# A nanobody against a SPOR domain-containing protein

The surface this nanobody covers is made mostly of β-strands, with aromatic and aliphatic side chains lying among charged ones. It belongs to a SPOR domain-containing protein from Rhodobacterales. The reported structures and effects on binding, however plausible, are computed rather than measured.

Target sequence: MTRNILTLSIVFLMATGLTATAQAACVAEYKAKRDNPLELYYNVAQISGPCTKANARAQLQAQLARQGLTLLKVLSVRNQ

Starting nanobody: EVQLVESGGGLVQPGGSLRLSCAASGFTSGKAVMAWFRQAPGKEREGVSGISISDGSTYYADSVKGRFTISSDNAKNTVYLQMNSLRPEDTAVYYCARSDFISFHYFRENAYEYWGKGTLVTVSS

Predicted structure:
């Protein structure tokens, strides 16, 4: 019964490929700083949850603080 | 007032060379990233080459690798783009861009706060 298992696996892979497009990553562009000495950074990061500047700011503030960085501004958010 | 002024554009035959200059004034930081972008008629603006002023690291679009060379003269606050083996598809307005922020994303336009007005390069027989 090749159709029941292998064809379902092939169709499932094509369906998982379609469902993989539902995994659009949210990318934020941002500016941050480190003090002592002052260094200014532009970077991009992937954001989980809602693709909004408010959500990106909250996540980036927490993540950057653990690295000794201060978030200055979220420039944009965009689903890839 | 912060200013970027491009120069060196013009008309050149295929296979020819041009050198673009971008003079920066009004900046107080020696830490910067500078880049050249270009926009051909009817196309989106694209990154061409970038340079980190602090460490001299350079980056090139695949379409210009081996033909174009970016360099800086920090004493003159000037960045250059030496363009060799020019092709008709290199025809575009070339823009200089600068950021005071450290970045490894040379071709993201949002990385740059300052932009010149552009200089036209035409490669034609």
């Amino acid at each position: 019964m090749t159709r029941n298992i292998l064809t379902l696996s092939i169709v499932f892979l094509m369906a998982t490929g379609l469902t993989a497009t539902a995994q659009a990553a949210c990318v934020a562009e941002y500016k941050a700083k480190r003090d002592n000495p002052l260094e200014l950074y532009y970077n991009v990061a992937q954001i989980s949850g809602p693709c909004t500047k408010a959500n990106a700011r909250a996540q980036l503030q927490a993540q950057l603080a653990r690295q000794g960085l201060t978030l200055l501004k979220v420039l944009s958010v965009r689903n890839q | 007032e912060v200013q970027l002024v491009e120069s060196g554009g013009g008309l050149v035959q295929p296979g020819g060379s041009l050198r673009l200059s971008c003079a920066a004034s009004g900046f107080t930081s020696g830490k910067a990233v500078m880049a050249w972008f270009r926009q051909a008629p009817g196309k989106e603006r694209e990154g061409v080459s970038g340079i980190s002023i602090s460490d001299g690291s350079t980056y090139y679009a695949d379409s210009v690798k081996g033909r174009f060379t970016i360099s800086s003269d920090n004493a003159k606050n000037t960045v250059y783009l030496q363009m060799n083996s020019l092709r008709p598809e290199d025809t575009a307005v070339y823009y200089c861009a600068r950021s005071d922020f450290i970045s490894f994303h040379y071709f993201r336009e949002n990385a740059y706060e300052y932009w010149g007005k552009g200089t036209l390069v035409t490669v034609s027989s």

Numbering is sequential along each chain, not by an antibody scheme. The binder's CDR3 loop runs along target Leu40 to Val44 and also reaches target Glu29 and Lys31. The binder has a Lys31 of its own, in CDR1.

Each candidate carries mutations in the binder and is compared with the incumbent, the best design so far.

## Arg108 to Asn and Ala111 to Trp

Arg108 forms a salt bridge with target Glu29 and lies against target Tyr42 and Val44. Ala111 also touches that tyrosine. By the model's reckoning, this candidate is a far weaker binder than the incumbent, and it cannot be placed reliably. Lost charge pairing or crowding by the bulky indole could be responsible.

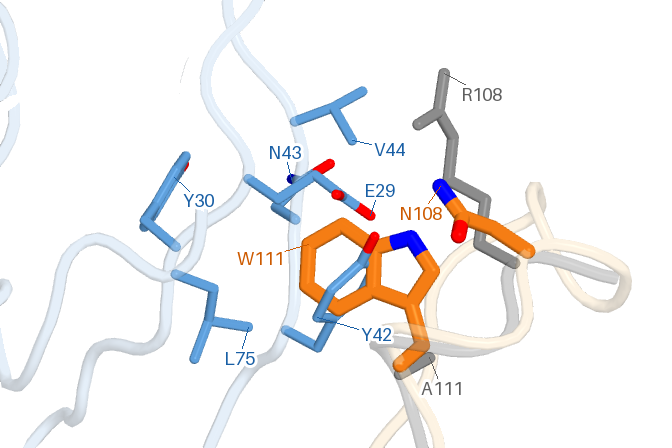
Arg108 to Asn and Ala111 to Trp, overlaid on the earlier pose near target Glu29, Tyr42 and Val44, with old side chains gray, new ones orange and target residues blue. Each close-up shows one of several predicted models, with close polar atoms joined by dashes; the text counts only contacts that most of the models share.

## Phe101 to Val and Asn110 to Gly

Phe101 rests against target Lys31, Leu40 and Tyr41, while Asn110 hydrogen-bonds to target Glu29. The binder bearing both mutations badly underperforms the incumbent in prediction. Its position is uncertain, perhaps because valine covers less surface and glycine has no side chain to donate a hydrogen bond.

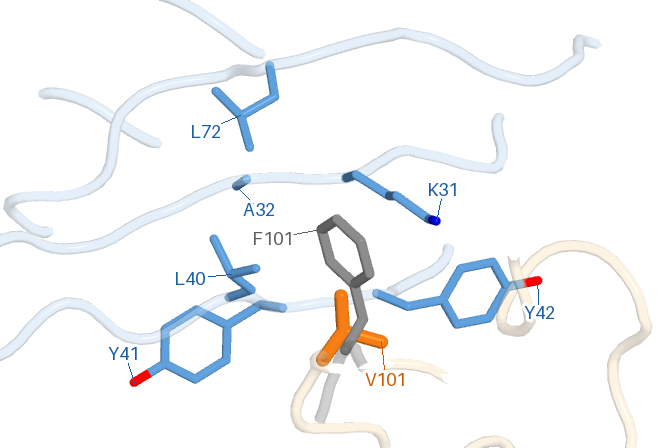
Phe101 to Val beside target Lys31, Leu40 and Tyr41.

## Lys31 to Arg and Asn110 to Asp

Binder Lys31 forms a salt bridge with target Glu39, and Asn110 bonds to target Glu29. Predicted binding after these mutations is sharply reduced, and no dependable complex emerges. Arginine preserves a charge whereas aspartate introduces one beside a glutamate, making aspartate the likelier cause.

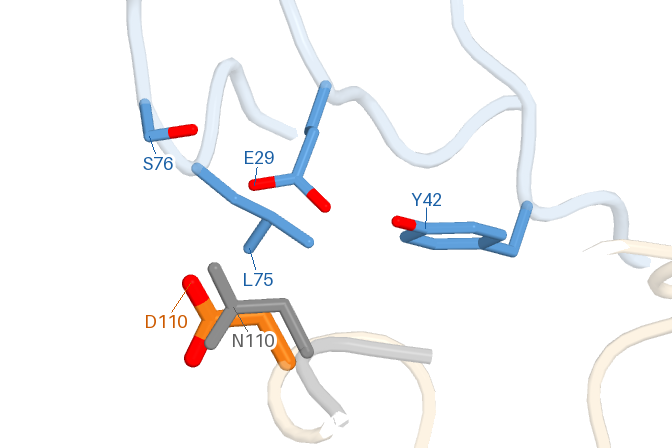
Asn110 to Asp near target Glu29 and Tyr42.

## Asp55 to Ser

Asp55, in CDR2, has no persistent contact with the target. The model rates this candidate a stronger binder than the incumbent. Serine makes no lasting contact either, so the contacts do not explain the gain. Ser55 is carried forward.

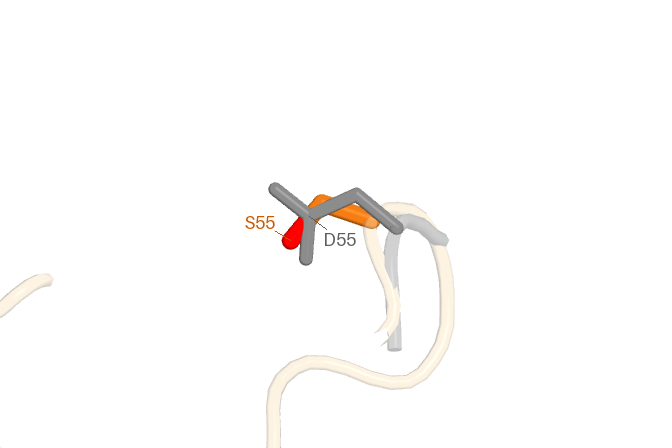
Asp55 to Ser, with no target residue near enough to draw.

## Phe101 to Tyr and His105 to Gly

In the new incumbent, Phe101 touches target Leu72 as well as Lys31, Leu40 and Tyr41. His105 lies along target Tyr42, Asn43 and Val44, hydrogen-bonding to the asparagine. This candidate is predicted to fall far short of the incumbent, with no clear binding position. Deleting the imidazole seems more disruptive than adding a hydroxyl, though this pair cannot separate them.

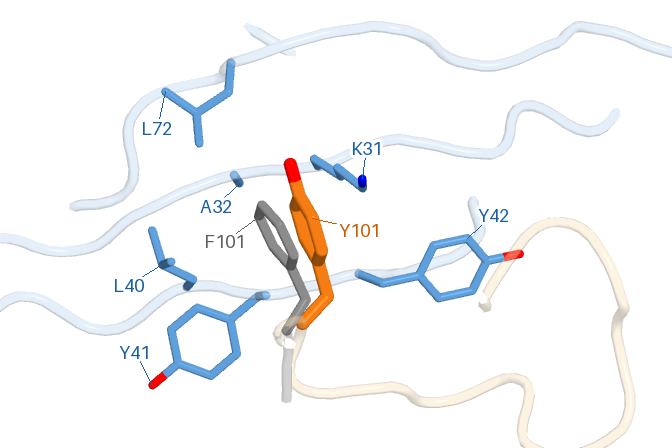
Phe101 to Tyr, overlaid on the earlier pose near target Lys31, Leu40, Tyr41 and Leu72.

## Ile102 to Leu and Arg108 to Asn

Ile102 makes main-chain hydrogen bonds with target Leu40 and Tyr42 and leans on Tyr41. Arg108 pairs with target Glu29 and touches Tyr42 and Val44. Computed binding is reduced.

Leu102 reproduces the isoleucine's contacts. Asn108 touches and hydrogen-bonds to target Tyr42, but the salt bridge is gone, and neither it nor His105 reaches target Val44. The loss probably comes from replacing the long, charged arginine.

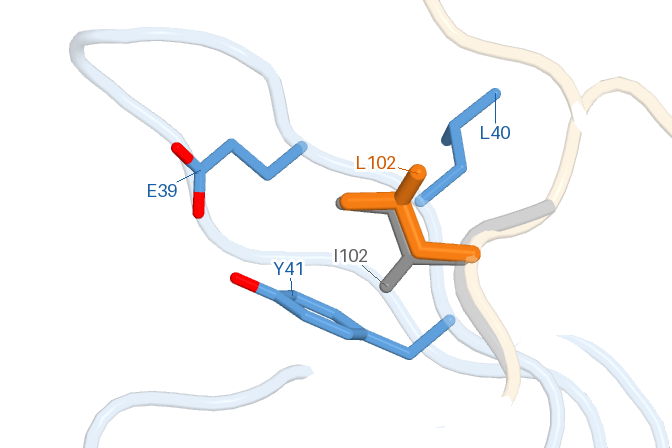
Ile102 to Leu beside target Glu39, Leu40 and Tyr41.

## Asn110 to Asp

The hydrogen-bonding partner of target Glu29 now changes alone. By the model's reckoning, the candidate binds far more weakly than the incumbent, and its placement is unreliable. Aspartate has nearly the shape of asparagine, but trades a hydrogen-bond donor for a negative charge that likely repels the glutamate. This mutation could by itself account for the earlier loss alongside Lys31 to Arg.

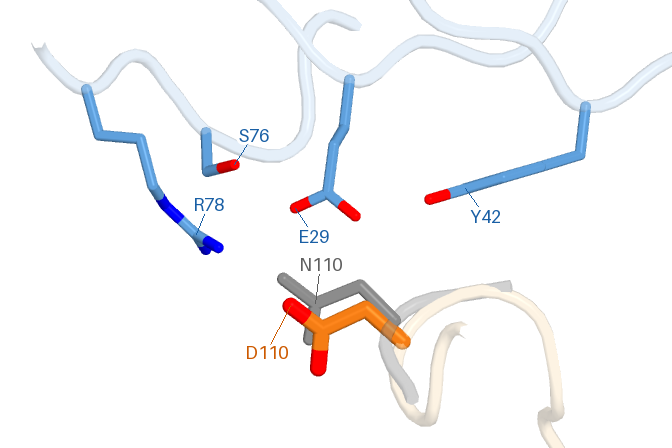
Asn110 to Asp near target Glu29, Tyr42, Ser76 and Arg78.

## Phe101 to Tyr

Here the only change is to the ring that meets target Lys31, Leu40, Tyr41 and Leu72. The candidate performs much like the incumbent in prediction. Tyrosine keeps these contacts except the one with Leu72, so either ring appears to serve. That points to His105 to Gly as the damaging half of the earlier pair. Phe101 stays.

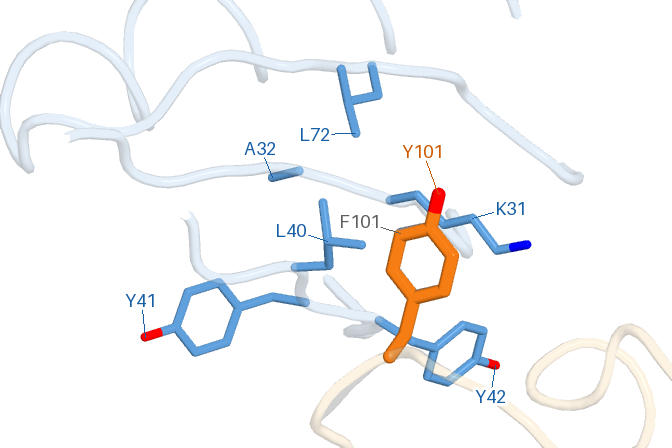
Phe101 to Tyr among target Lys31, Leu40, Tyr41 and Leu72.

## Phe101 to Pro and Asn110 to Ser

Phe101 sits against the patch around target Leu40 and Tyr41, and Asn110 meets target Glu29. Modelled binding drops steeply, leaving no trustworthy arrangement. Proline removes the aromatic ring and constrains the backbone, while serine may be too short to reach the glutamate.

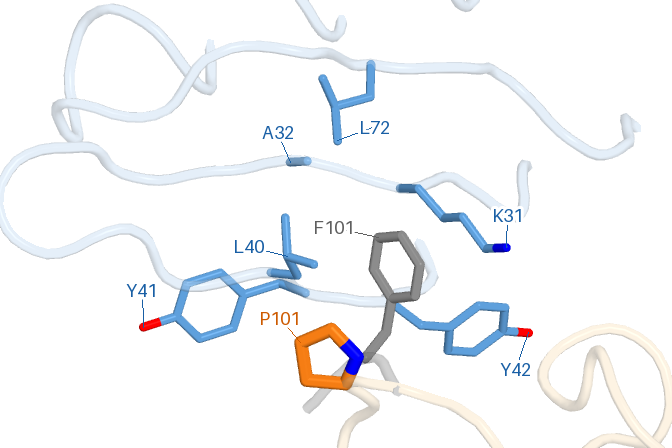
Phe101 to Pro, overlaid on the earlier pose near target Lys31, Leu40 and Tyr41.

## Asn110 to Glu and Glu113 to Gln

Asn110 bonds to target Glu29, and Glu113 forms a salt bridge with target Lys31. The model makes this candidate a much weaker binder than the incumbent and cannot settle on its position. Both changes look electrostatically unfavorable: one sets acid beside acid, and the other neutralizes the lysine's partner.

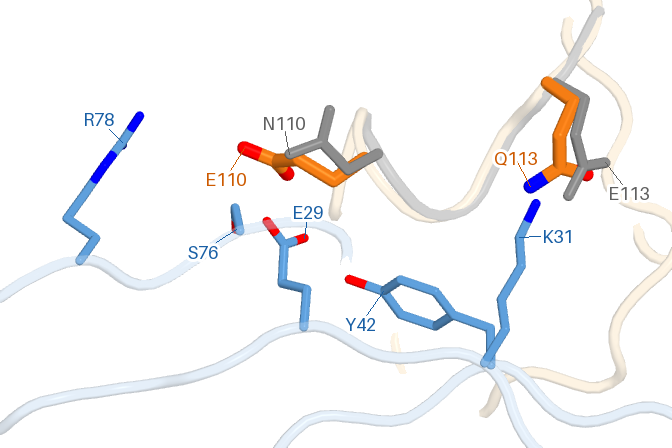
Asn110 to Glu and Glu113 to Gln, overlaid on the earlier pose near target Glu29 and Lys31.

## Lys31 to Ser and Asn110 to Tyr

Binder Lys31 and Asn110 engage target Glu39 and Glu29, respectively. The binder bearing these mutations is predicted to underperform the incumbent by a wide margin.

Ser31 loses touch with the target. Tyr110 lies against target Glu29, Leu75 and Ser76 without the hydrogen bond. Binder Arg108 also leaves target Val44 and sits near the like-charged target Arg78. The added surface apparently cannot repay the lost polar interactions.

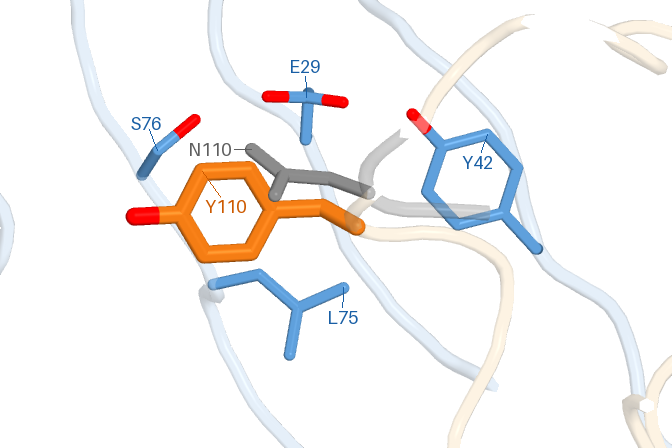
Asn110 to Tyr near target Glu29, Leu75 and Ser76.

## Asp100 to Leu and Asn110 to Tyr

Asp100 only grazes target Leu40, while Asn110 hydrogen-bonds to target Glu29. Predicted binding is greatly reduced. Leu100 is just as marginal a contact, and Tyr110 touches target Glu29 and Leu75, again without a hydrogen bond. Binder Lys31 is intact this time, so suspicion falls on the tyrosine common to both candidates.

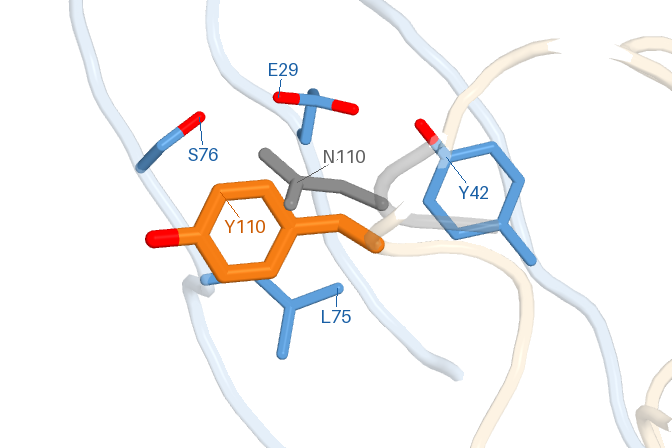
Asn110 to Tyr beside target Glu29, Tyr42 and Leu75.

## Lys31 to Asp and Ser103 to Pro

Binder Lys31 pairs with target Glu39, and Ser103 rests on target Tyr42. The candidate is computed to bind far more weakly than the incumbent, with no convincing placement. The reversed charge may repel the glutamate, and proline may distort the backbone beside the main-chain bonds of binder Ile102.

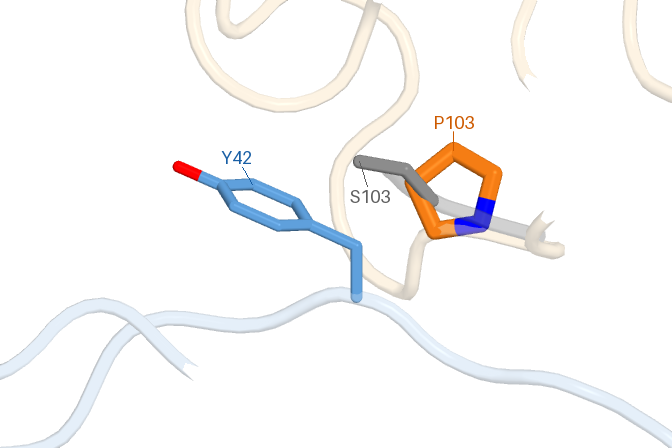
Ser103 to Pro beside target Tyr42.

## Phe101 to Val and Glu113 to Asp

Phe101 spans target Lys31, Leu40, Tyr41 and Leu72, and Glu113 pairs with that same lysine. In prediction, this binder trails the incumbent badly.

Asp113 keeps the salt bridge. Val101 touches target Leu40, Tyr41 and Tyr42 but misses Lys31 and Leu72. Binder Ile102 gains contact with target Glu39, while His105 and Arg108 both lose target Val44. The smaller side chains may make the loop settle differently.

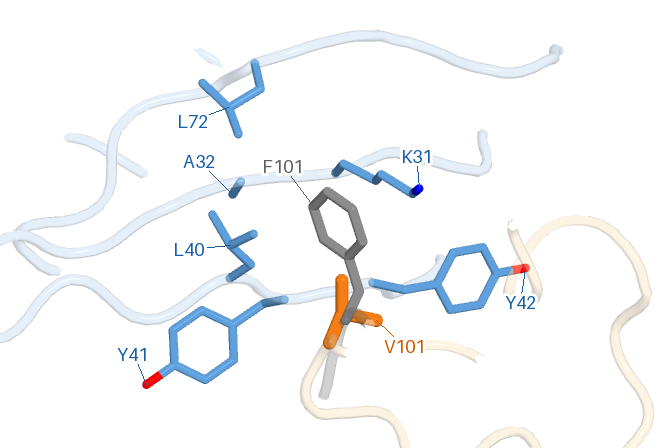
Phe101 to Val among target Lys31, Leu40, Tyr41, Tyr42 and Leu72.

## Ile102 to Leu and Ser103 to Thr

Ile102 bonds through its backbone to target Leu40 and Tyr42 and touches Tyr41. Ser103 lies against target Tyr42. Predicted binding improves.

Leu102 preserves the isoleucine's contacts, while Thr103 stays against target Tyr42 and adds a hydrogen bond to its backbone. That bond, and threonine's preference for extended conformations, could explain the gain, although neither mutation is tested alone. Both are carried forward.

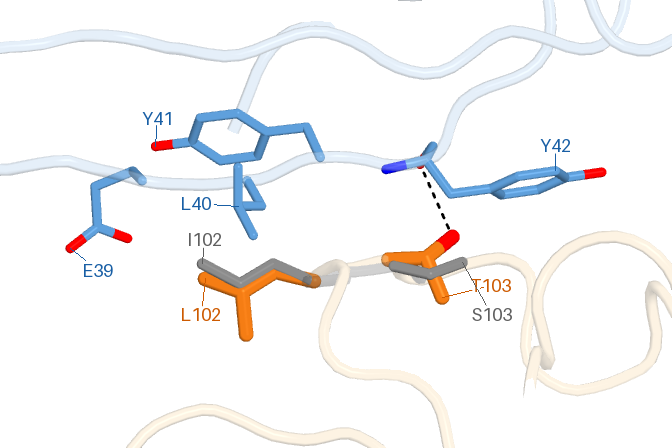
Ile102 to Leu and Ser103 to Thr along target Glu39, Leu40, Tyr41 and Tyr42.

## Ser52 to Asn and Asp100 to Pro

Ser52, in CDR2, has no consistent target contact, and Asp100 just brushes target Leu40. By the model's reckoning, this candidate is a stronger binder than the incumbent.

Asn52 also stays clear of the target. Pro100 now nestles against target Leu40, while binder Leu102 gives up target Tyr41. Proline may supply nonpolar contact and stiffen the loop, but an indirect contribution from Asn52 cannot be excluded. Both mutations join the incumbent.

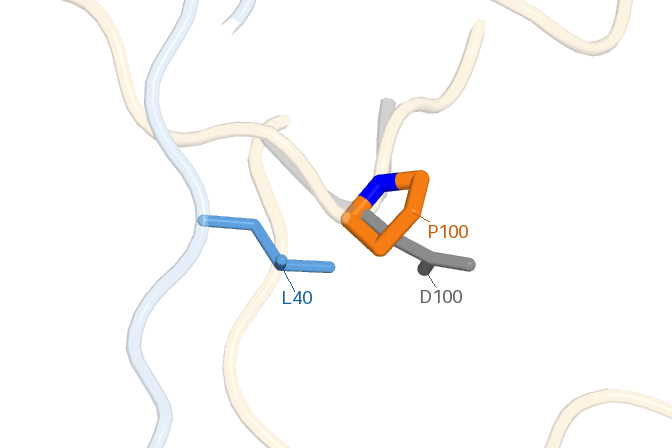
Asp100 to Pro beside target Leu40.

## Phe101 to Val and Leu102 to Met

Phe101 now touches target Tyr42 along with Lys31, Leu40, Tyr41 and Leu72. Leu102 supplies the main-chain bonds to target Leu40 and Tyr42. The binder bearing these mutations is expected to do far worse than the incumbent, and its placement is doubtful. Methionine can in principle make the same backbone bonds, so the missing ring is the likelier cause.

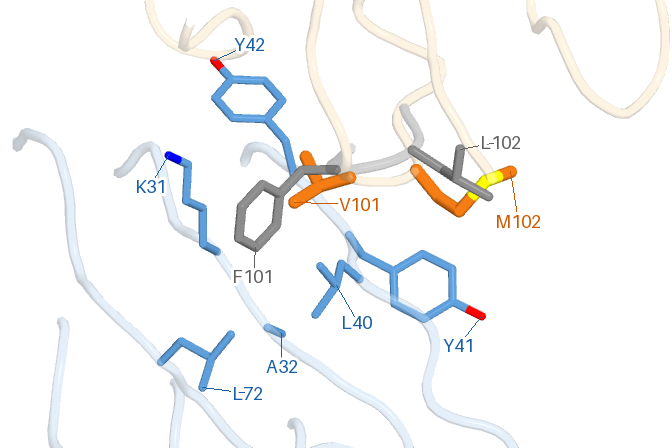
Phe101 to Val and Leu102 to Met, overlaid on the earlier pose near target Leu40, Tyr41, Tyr42 and Leu72.

## Leu102 to Gly and Thr103 to Gly

Leu102 hydrogen-bonds to the backbone of target Leu40 and Tyr42, and Thr103 both touches and bonds to that tyrosine. Computed binding falls sharply, and no reliable complex forms. Adjacent glycines lose the threonine's contacts and probably leave the loop too flexible to pair with the strand.

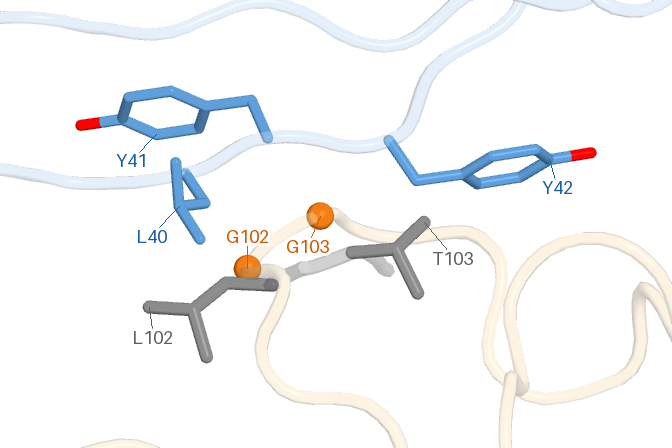
Leu102 to Gly and Thr103 to Gly along target Leu40, Tyr41 and Tyr42.

## The final design

The best design carries Ser52 to Asn, Asp55 to Ser, Asp100 to Pro, Ile102 to Leu and Ser103 to Thr. It is predicted to bind far better than the starting nanobody, and its interface is modelled with confidence.

Final nanobody: EVQLVESGGGLVQPGGSLRLSCAASGFTSGKAVMAWFRQAPGKEREGVSGINISSGSTYYADSVKGRFTISSDNAKNTVYLQMNSLRPEDTAVYYCARSPFLTFHYFRENAYEYWGKGTLVTVSS

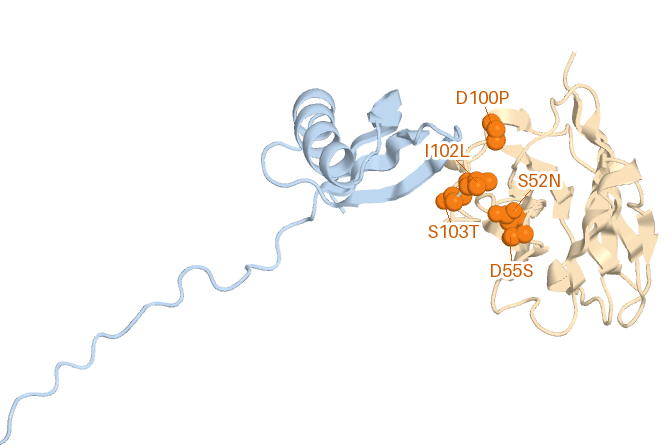
The final complex, with the target pale blue, the binder pale orange and side chains that differ from the start as orange spheres.

## What this target wants

The predictions favor a CDR3 that pairs backbone to backbone with the target strand at Leu40 and Tyr42. On the binder, that means an aromatic ring at 101, either Phe or Tyr, followed by a branched aliphatic residue at 102. The favored combination has Pro100 against target Leu40, then Leu102, and Thr103 bonded to target Tyr42. His105 extends the interface over target Asn43 and Val44, and the small Ala111 sits against target Tyr42.

Around this core, the predictions favor complementary polar groups: binder Arg108 and the neutral amide of Asn110 for target Glu29, binder Lys31 for target Glu39, and binder Glu113 for target Lys31. The benefit of Ser55 has no explanation in the contacts.

The clearest thing to avoid is a negative charge at binder 110, where every candidate replacing asparagine fares much worse in prediction. The predictions also disfavor losing the ring at 101, placing glycines in the stretch from 102 to 105, and removing the salt bridges, though that evidence comes from paired mutations.